A glutamine in a short loop, just ahead of a beta strand, marks the site on our target, a DUF1949 domain-containing protein from Acetobacteraceae. The binder is a nanobody. All structures and binding effects here come from computation, not experiment.

Target: GGLVRAYGGTAAECLRTAPSRPLVPMCGLTFHCGFSEHALMRARLLAMDATIEAETFGADGVDLRITLPQAREEEARARITDITRGQAVIRVVEDPDPETH

Starting nanobody: QVQLQQSGGGLVQAGGSLRLSCAASGRLSDLLAVGWFRQAPGKEREFVGGINIDSGITTYADSVRGRFTISRDDAKATVYLQMNSLKPEDTAVYYCATTNRPGRLGAAGSYDIWGQGTQVTVSS

This is the structural model for those sequences.
């Protein structure tokens, strides 16, 4: 039903223009990995609950775009770097849609 | 568009050292990576080493590991290649390159902007 998601409010019955749930700040990362690294990359990123938004297969590997909570960005970078042995050049996509349903 | 200005090459005796500079026209924090490549006469261009700007992590080709070191000076928007224990086989034109797109440090095709190159000659 129409539950109230009162947040910080003065009233227990905050109506109800909007907040269904708190926004979790998200970040996007784009990077490239080789074909031989791809299966492990997927497994490790999915295990940390990253969402794989896109995979584009090219001549020498796979371009990936992922999203995850901003608080976990450093951990994801570390895993991508480790798997690619320092080769990955990672771009942060600032301000991905903060509500990815 | 960012431009790269190289300096620091020259002639040096085997066993000597040189430091190459790669100055960006903008801030280093606007770049994702800087790579160093070299091309000796009659050979294909090869990766020497590179740096991920955000993490500061460096990666080197096996032929130079332990002898070459990449560093940076953010205030001068400059990346350096310190080359120690130089050998005649290090003789080449050295290039720095940079990118704002995802890719691999060691893949020349990952880089959009290239410096003009500087000659390093190591005499025996």
């Amino acid at each position: 039903g129409g539950l109230v998601r009162a947040y910080g409010g003065t009233a227990a019955e905050c109506l109800r223009t909007a907040p269904s749930r708190p926004l979790v700040p998200m970040c996007g990362l784009t990077f490239h990995c080789g074909f031989s690294e791809h299966a492990l990359m997927r497994a490790r990123l999915l295990a940390m609950d990253a969402t794989i938004e896109a995979e584009t297969f090219g001549a020498d590997g796979v371009d990936l775009r992922i999203t995850l909570p901003q608080a976990r960005e450093e951990e994801a970078r570390a895993r991508i770097t480790d798997i690619t042995r320092g080769q990955a050049v990672i771009r942060v996509v600032e301000d991905p849609d903060p509500e990815t349903h | 568009q960012v431009q790269l200005q190289q300096s620091g090459g020259g002639l040096v005796q085997a066993g000597g050292s040189l430091r190459l500079s790669c100055a960006a026209s903008g801030r280093l924090s606007d770049l994702l990576a800087v790579g160093w490549f070299r091309q000796a006469p009659g050979k294909e261009r090869e990766f020497v080493g590179g740096i991920n700007i955000d993490s500061g992590i460096t990666t080197y080709a096996d032929s130079v590991r332990g002898r070459f070191t990449i560093s940076r000076d953010d205030a001068k928007a400059t990346v350096y290649l310190q080359m120690n224990s130089l050998k005649p086989e290090d003789t080449a034109v050295y290039y720095c390159a940079t990118t704002n797109r995802p890719g691999r440090l060691g893949a020349a095709g990952s880089y959009d902007i290239w410096g003009q190159g500087t000659q390093v000659t190591v005499s025996s």

Numbering runs sequentially along each chain, with no antibody scheme. That glutamine is the target's Gln87, and the strand includes Val89 and Arg91. Each step changes the best nanobody so far, called the parent.

## Step 1: Position 103

Q: Would changing glycine 103 to leucine let the variant outcompete the parent?

A: No, it is predicted to lose badly. In the parent, Gly103 of the CDR3 loop hydrogen-bonds backbone to backbone with the target's Val89. With leucine, the complex cannot be modelled reliably. Such close pairing may leave no room for a side chain.

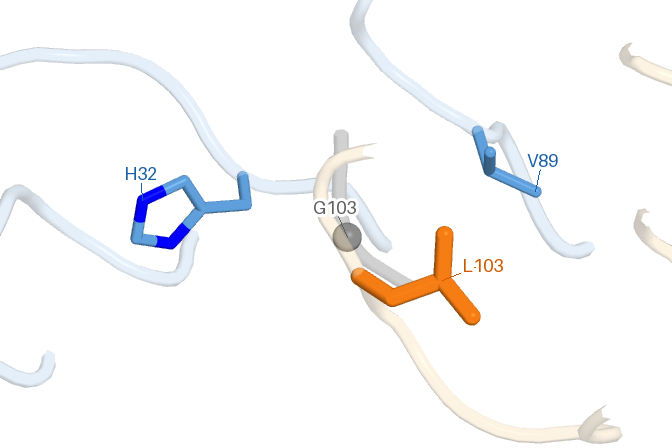
Glycine 103 to leucine near target His32 and Val89, with the old side chain gray, the new one orange and target residues blue. The close-ups each come from a single predicted structure, whose polar contacts are dashed; the text follows the consensus of the predictions, so the two can differ.

## Step 2: Positions 32 and 104

Q: Do leucine 32 to methionine and arginine 104 to threonine tighten binding?

A: No, predicted binding is much weaker. Threonine still touches the target's Gln87 but loses arginine's contact with His32 and its salt bridge to Glu37. In CDR1, methionine keeps target Val89 and Arg91 but drops Ile90, and the binder's Pro102 slips off Arg91. The lost charge pair is a suspect, though neither change is isolated.

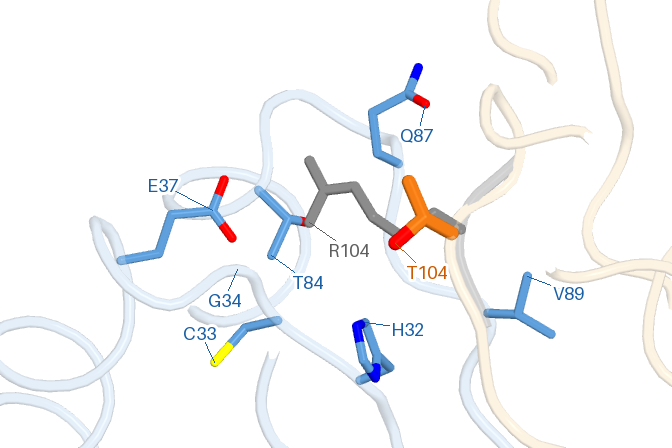
Arginine 104 to threonine near target His32, Glu37 and Gln87.

## Step 3: Positions 32 and 104 again

Q: Should we expect leucine 32 to alanine with arginine 104 to alanine to leave binding intact?

A: Expect a large change for the worse. Ala104 only grazes the target's Gln87 and Val89, with no salt bridge, while Ala32 retains just Arg91. The binder's Asn100 gains a backbone hydrogen bond to that arginine as Pro102 loses touch with it, which apparently cannot repay the losses.

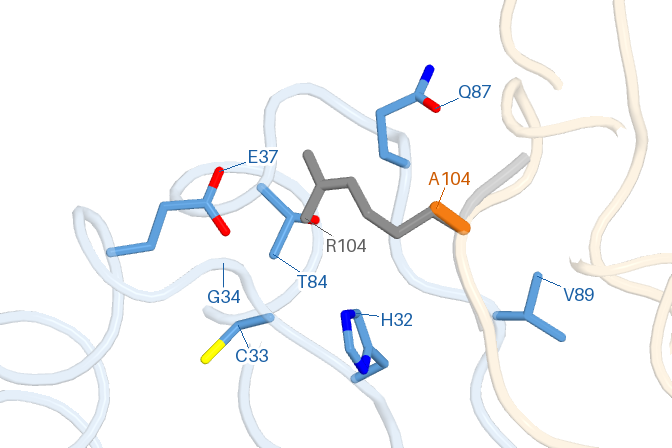
Arginine 104 to alanine near target Glu37, Gln87 and Val89.

## Step 4: Positions 52 and 104

Q: Any binding penalty from asparagine 52 to isoleucine plus arginine 104 to tyrosine?

A: Yes, a heavy predicted penalty, and no dependable binding arrangement. In the parent, Asn52 of CDR2 hydrogen-bonds to the backbone of target Gly86. Isoleucine's side chain cannot do that, and tyrosine has no positive charge for target Glu37. Either could matter.

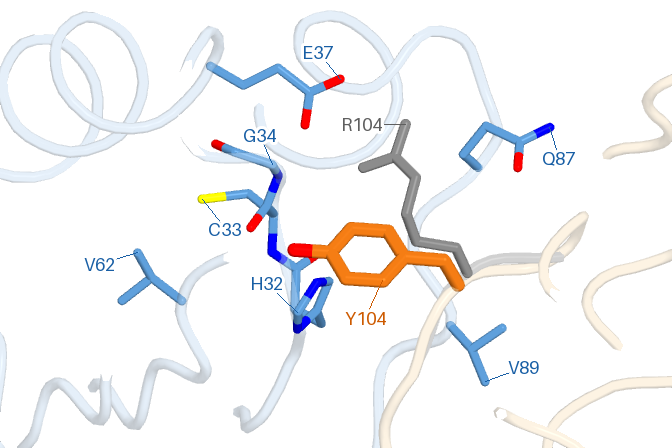
Arginine 104 to tyrosine, overlaid on the parent's pose near target His32, Glu37 and Gln87.

## Step 5: Positions 102 and 103

Q: Does affinity rise or fall with proline 102 to asparagine and glycine 103 to tryptophan?

A: Predicted affinity falls sharply, and the nanobody's placement becomes uncertain. The parent's Pro102 rests against target Thr30, Phe31 and Arg91, which may suit polar asparagine poorly. Tryptophan also puts a very large side chain where glycine pairs with target Val89.

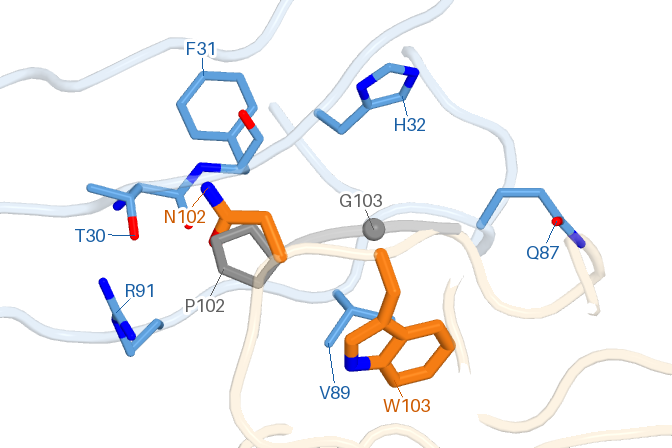
Proline 102 to asparagine and glycine 103 to tryptophan, overlaid on the parent's pose near target Phe31, Val89 and Arg91.

## Step 6: Position 59

Q: Would the threonine 59 to leucine variant outcompete the parent?

A: Yes, the prediction says it would. This CDR2 position trades a hydrogen bond to the backbone of target Gly86 for packing against Gln87. Glutamine has a polar tip but a hydrocarbon stem, and covering that may be worth more than a bond that water can replace. Leu59 is carried forward.

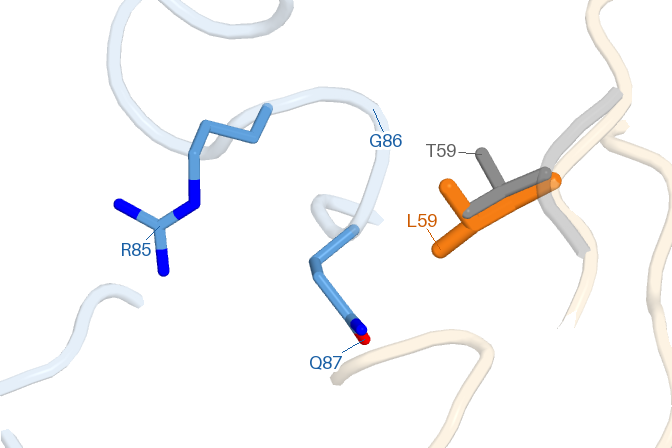
Threonine 59 to leucine beside target Arg85, Gly86 and Gln87.

## Step 7: Positions 103 and 104

Q: Is binding tighter with glycine 103 to aspartate and arginine 104 to valine?

A: No, it is predicted to be far weaker, with no trustworthy pose. Valine removes a like charge near the target's Arg85, but also the partner for Glu37. Aspartate adds bulk and charge where the binder's backbone meets target Val89.

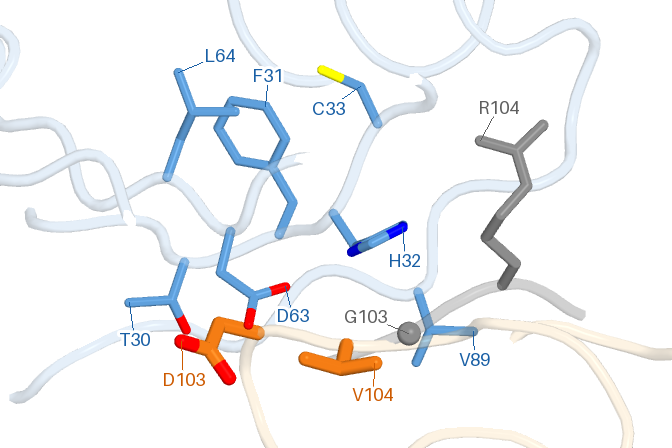
Glycine 103 to aspartate and arginine 104 to valine, overlaid on the parent's pose near target His32, Asp63 and Val89.

## Step 8: Positions 102 and 105

Q: Should proline 102 to alanine with leucine 105 to asparagine preserve binding or change it?

A: Change it, much for the worse, in a prediction that settles on no clear complex. The parent's Leu105 hydrogen-bonds through its backbone to target Gln87 and leans against Gln87 and Val89. Asparagine is polar, and alanine offers target Phe31 less surface, so the pair plausibly weakens CDR3's nonpolar grip.

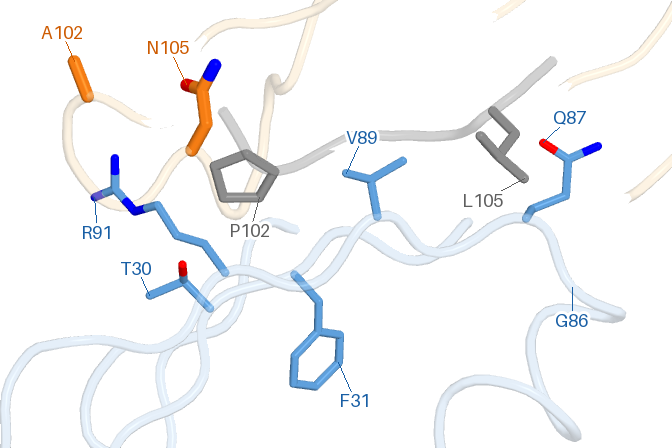
Proline 102 to alanine and leucine 105 to asparagine, overlaid on the parent's pose near target Phe31, Gln87 and Val89.

## Step 9: Positions 57 and 102

Q: Is there a binding cost to isoleucine 57 to proline plus proline 102 to leucine?

A: None predicted, and no bonus either, so the parent stays. Leu102 keeps target Thr30 and Phe31 and swaps Arg91 for Asp63, while the binder's Asn100 gains a backbone hydrogen bond to Arg91. In CDR2, position 57 loses its faint touch on target Thr81, and Asp54 loses its salt bridge to target Arg77. Gains and losses may cancel.

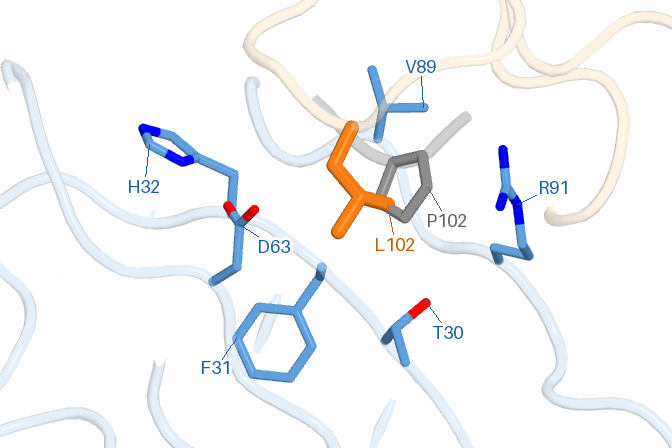
Proline 102 to leucine near target Thr30, Phe31 and Asp63.

## Step 10: Positions 59 and 102

Q: Do leucine 59 to isoleucine and proline 102 to isoleucine lose or gain affinity?

A: They gain predicted affinity. Ile59 now covers the target's Gly86 as well as Gln87. Ile102 lies against target Thr30, Phe31 and Asp63, giving up Arg91. Isoleucine's branched, nonpolar shape may fit both surfaces, but the credit cannot be divided. Both changes join the parent.

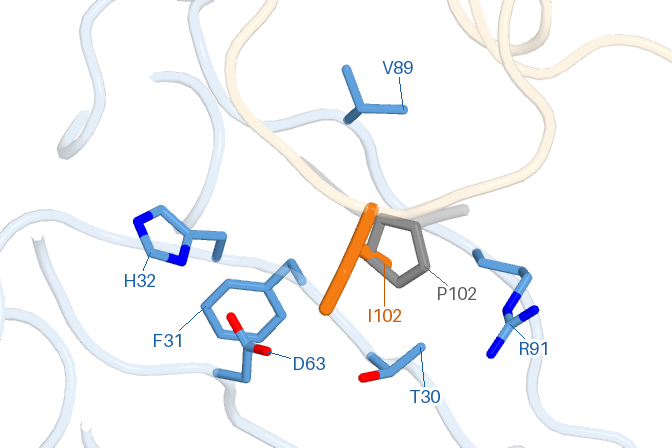
Proline 102 to isoleucine near target Thr30, Phe31 and Asp63.

## Step 11: Position 103

Q: Would the glycine 103 to asparagine variant beat the parent to the target?

A: No, it is expected to lose by a wide margin, and no convincing pose emerges. Polar asparagine fares like greasy leucine, which suggests that the pairing with target Val89 needs glycine's small size or its backbone freedom.

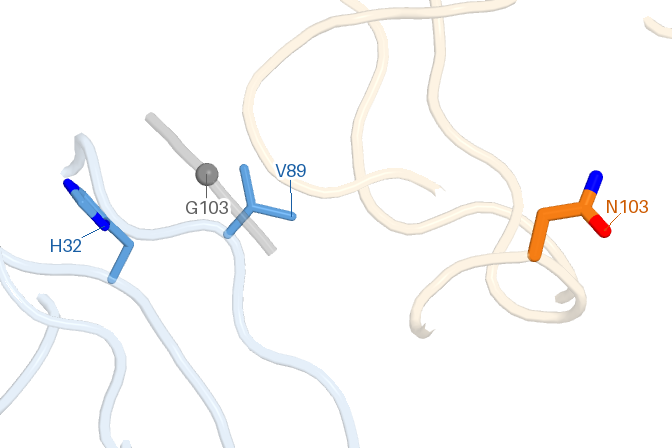
Glycine 103 to asparagine, overlaid on the parent's pose near target His32 and Val89.

## Step 12: Positions 52 and 106

Q: Does the nanobody bind more tightly with asparagine 52 to isoleucine and glycine 106 to tyrosine?

A: No, modelled binding is far weaker and its geometry unresolved. In this parent, Asn52 only brushes target Ala88, Val89 and Ile90, while Gly106 makes a backbone hydrogen bond to Gln87. A tyrosine ring could crowd that bond, but Ile52 has now appeared in both this loss and step 4's.

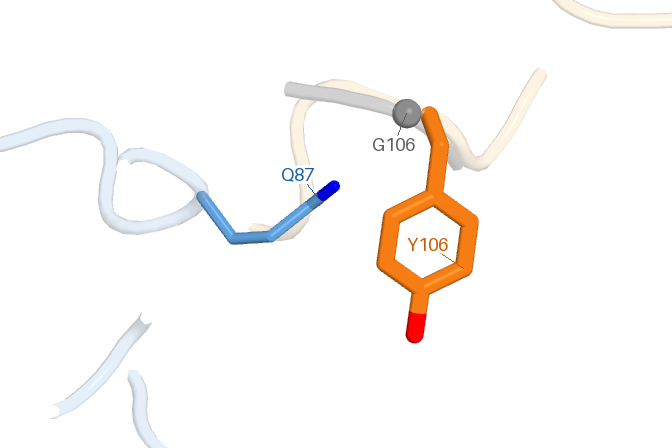
Glycine 106 to tyrosine, overlaid on the parent's pose beside target Gln87.

## Step 13: Position 99

Q: Should we expect threonine 99 to serine to leave binding as it is?

A: Expect it to worsen. Removing a methyl group ends this CDR3 residue's light contact with target Val89, and the binder's Leu105 stops packing against target Gln87. Threonine may help by bracing the loop.

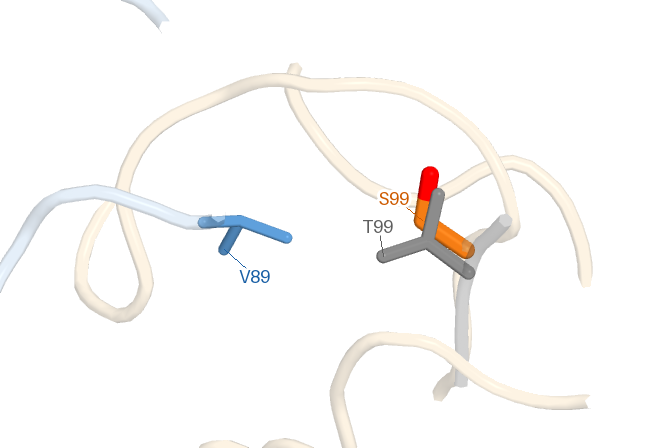
Threonine 99 to serine near target Val89.

## Step 14: Position 32

Q: Any binding penalty from leucine 32 to phenylalanine?

A: Yes, one is predicted. The ring touches the same target residues as leucine, Val89 and Arg91, so local contacts do not explain it. The binder's Leu105 does lose its packing against target Gln87, hinting that the extra bulk nudges CDR3.

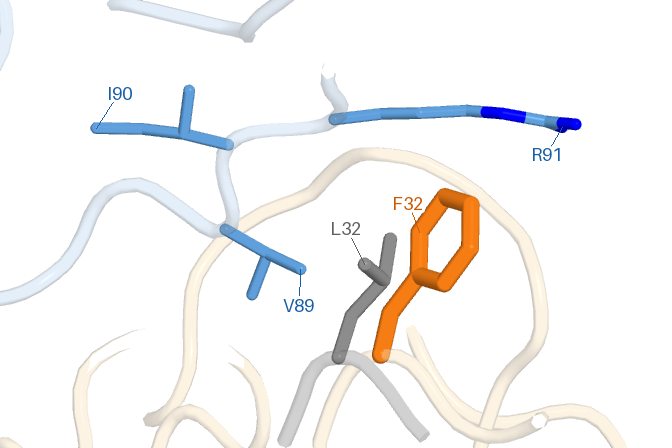
Leucine 32 to phenylalanine beside target Val89, Ile90 and Arg91.

## Step 15: Positions 32 and 105

Q: Is affinity lost or gained with leucine 32 to alanine and leucine 105 to valine?

A: It is gained, by prediction, and both changes are kept. The binder's Ala32, Ala33 and Val105 all give up packing against target Val89. Val105 also stops packing against Gln87, but keeps the backbone pairing and adds hydrogen bonding to it. Meanwhile Ala32 stays on target Arg91, Ile102 reaches it, and Asn100 gains a backbone hydrogen bond to it. Smaller side chains may let CDR3 seat better, though neither change is tested alone.

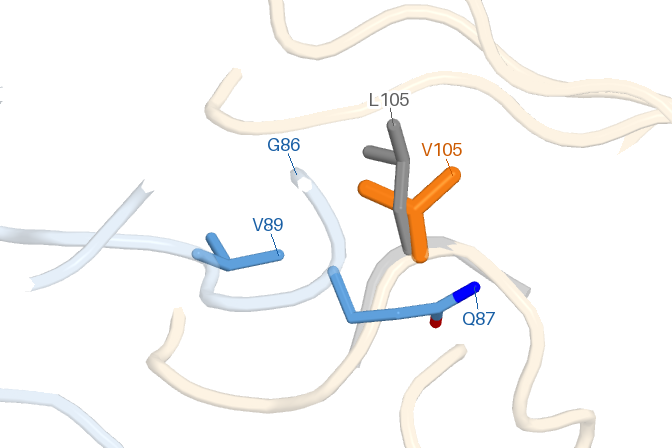
Leucine 105 to valine beside target Gly86, Gln87 and Val89.

## Step 16: Position 104

Q: Would the arginine 104 to isoleucine variant outcompete the parent?

A: No, it is predicted to lose. Isoleucine keeps the packing against target His32 and Gln87 but cannot form the salt bridge with Glu37. This lone change is the clearest sign that arginine's charge matters.

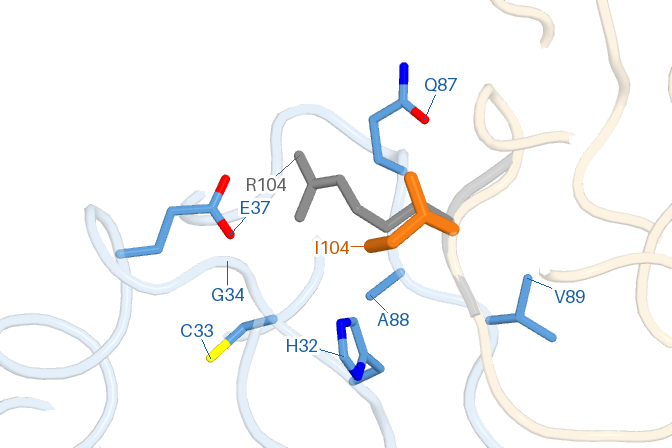
Arginine 104 to isoleucine near target His32, Glu37 and Gln87.

## Step 17: Positions 55 and 100

Q: Do serine 55 to phenylalanine and asparagine 100 to proline give tighter binding?

A: No, predicted binding is much weaker, with no reliable model of the complex. The parent's Ser55, in CDR2, has no lasting target contact, whereas Asn100 makes a backbone hydrogen bond to target Arg91. Proline's rigid ring could distort that stretch of CDR3.

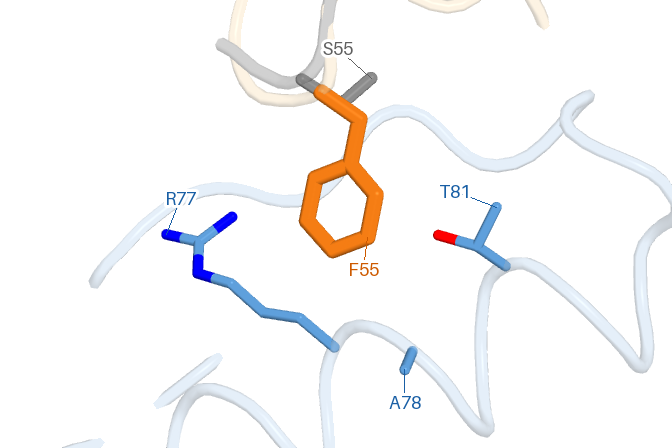
Serine 55 to phenylalanine, near target Arg77, Ala78 and Thr81.

## Step 18: Position 55

Q: Should serine 55 to phenylalanine alone leave binding intact or change it?

A: Change it, for the worse, according to the prediction. The ring gains contacts with Arg77, Ala78 and Thr81 on a target helix, so the contacts do not explain the loss. The milder outcome suggests that proline contributed to the collapse in step 17.

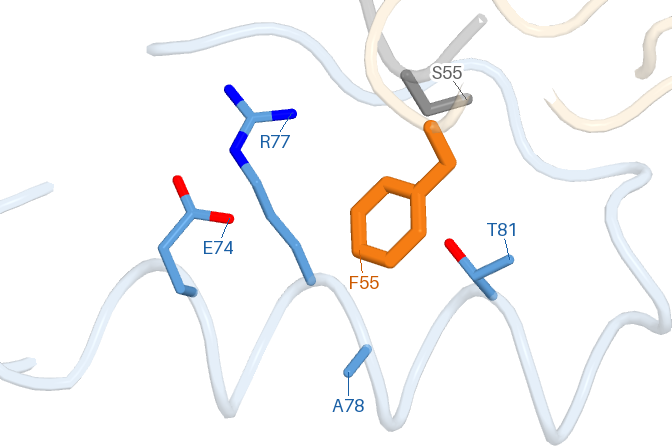
Serine 55 to phenylalanine near target Glu74, Arg77, Ala78 and Thr81.

## What this target wants

The best design comes from step 15 and carries leucine 32 to alanine, threonine 59 to isoleucine, proline 102 to isoleucine and leucine 105 to valine. It is predicted to bind far better than the start, with a confidently modelled interface.

Final nanobody: QVQLQQSGGGLVQAGGSLRLSCAASGRLSDLAAVGWFRQAPGKEREFVGGINIDSGITIYADSVRGRFTISRDDAKATVYLQMNSLKPEDTAVYYCATTNRIGRVGAAGSYDIWGQGTQVTVSS

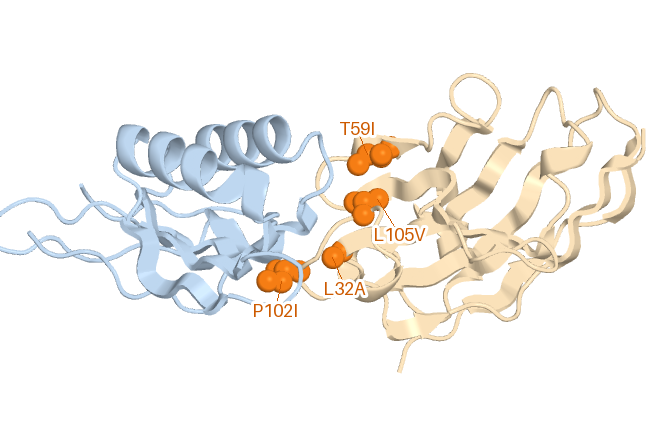
The final complex, with the target pale blue, the binder pale orange and side chains that differ from the start as orange spheres.

The predictions favor a CDR3 that grips the target through its backbone: Asn100 to target Arg91, Gly103 to Val89, and Val105 and Gly106 to Gln87. They favor glycine at 103 for close approach, arginine at 104 to pair with target Glu37, and threonine over serine at 99.

Around that core, they favor medium-sized nonpolar side chains, with Ile59 over target Gly86 and Gln87, and Ile102 against target Thr30, Phe31, Asp63 and Arg91. A small Ala32 does well alongside Val105, and the binder's Asn52 ends up hydrogen-bonded to the backbone of target Ala88.

They disfavor a side chain at binder position 103, an uncharged residue at 104, and phenylalanine at 32 or 55. Isoleucine at 52, proline at 100, tyrosine at 106 and asparagine at 102 or 105 also look risky, though each appears only in paired changes.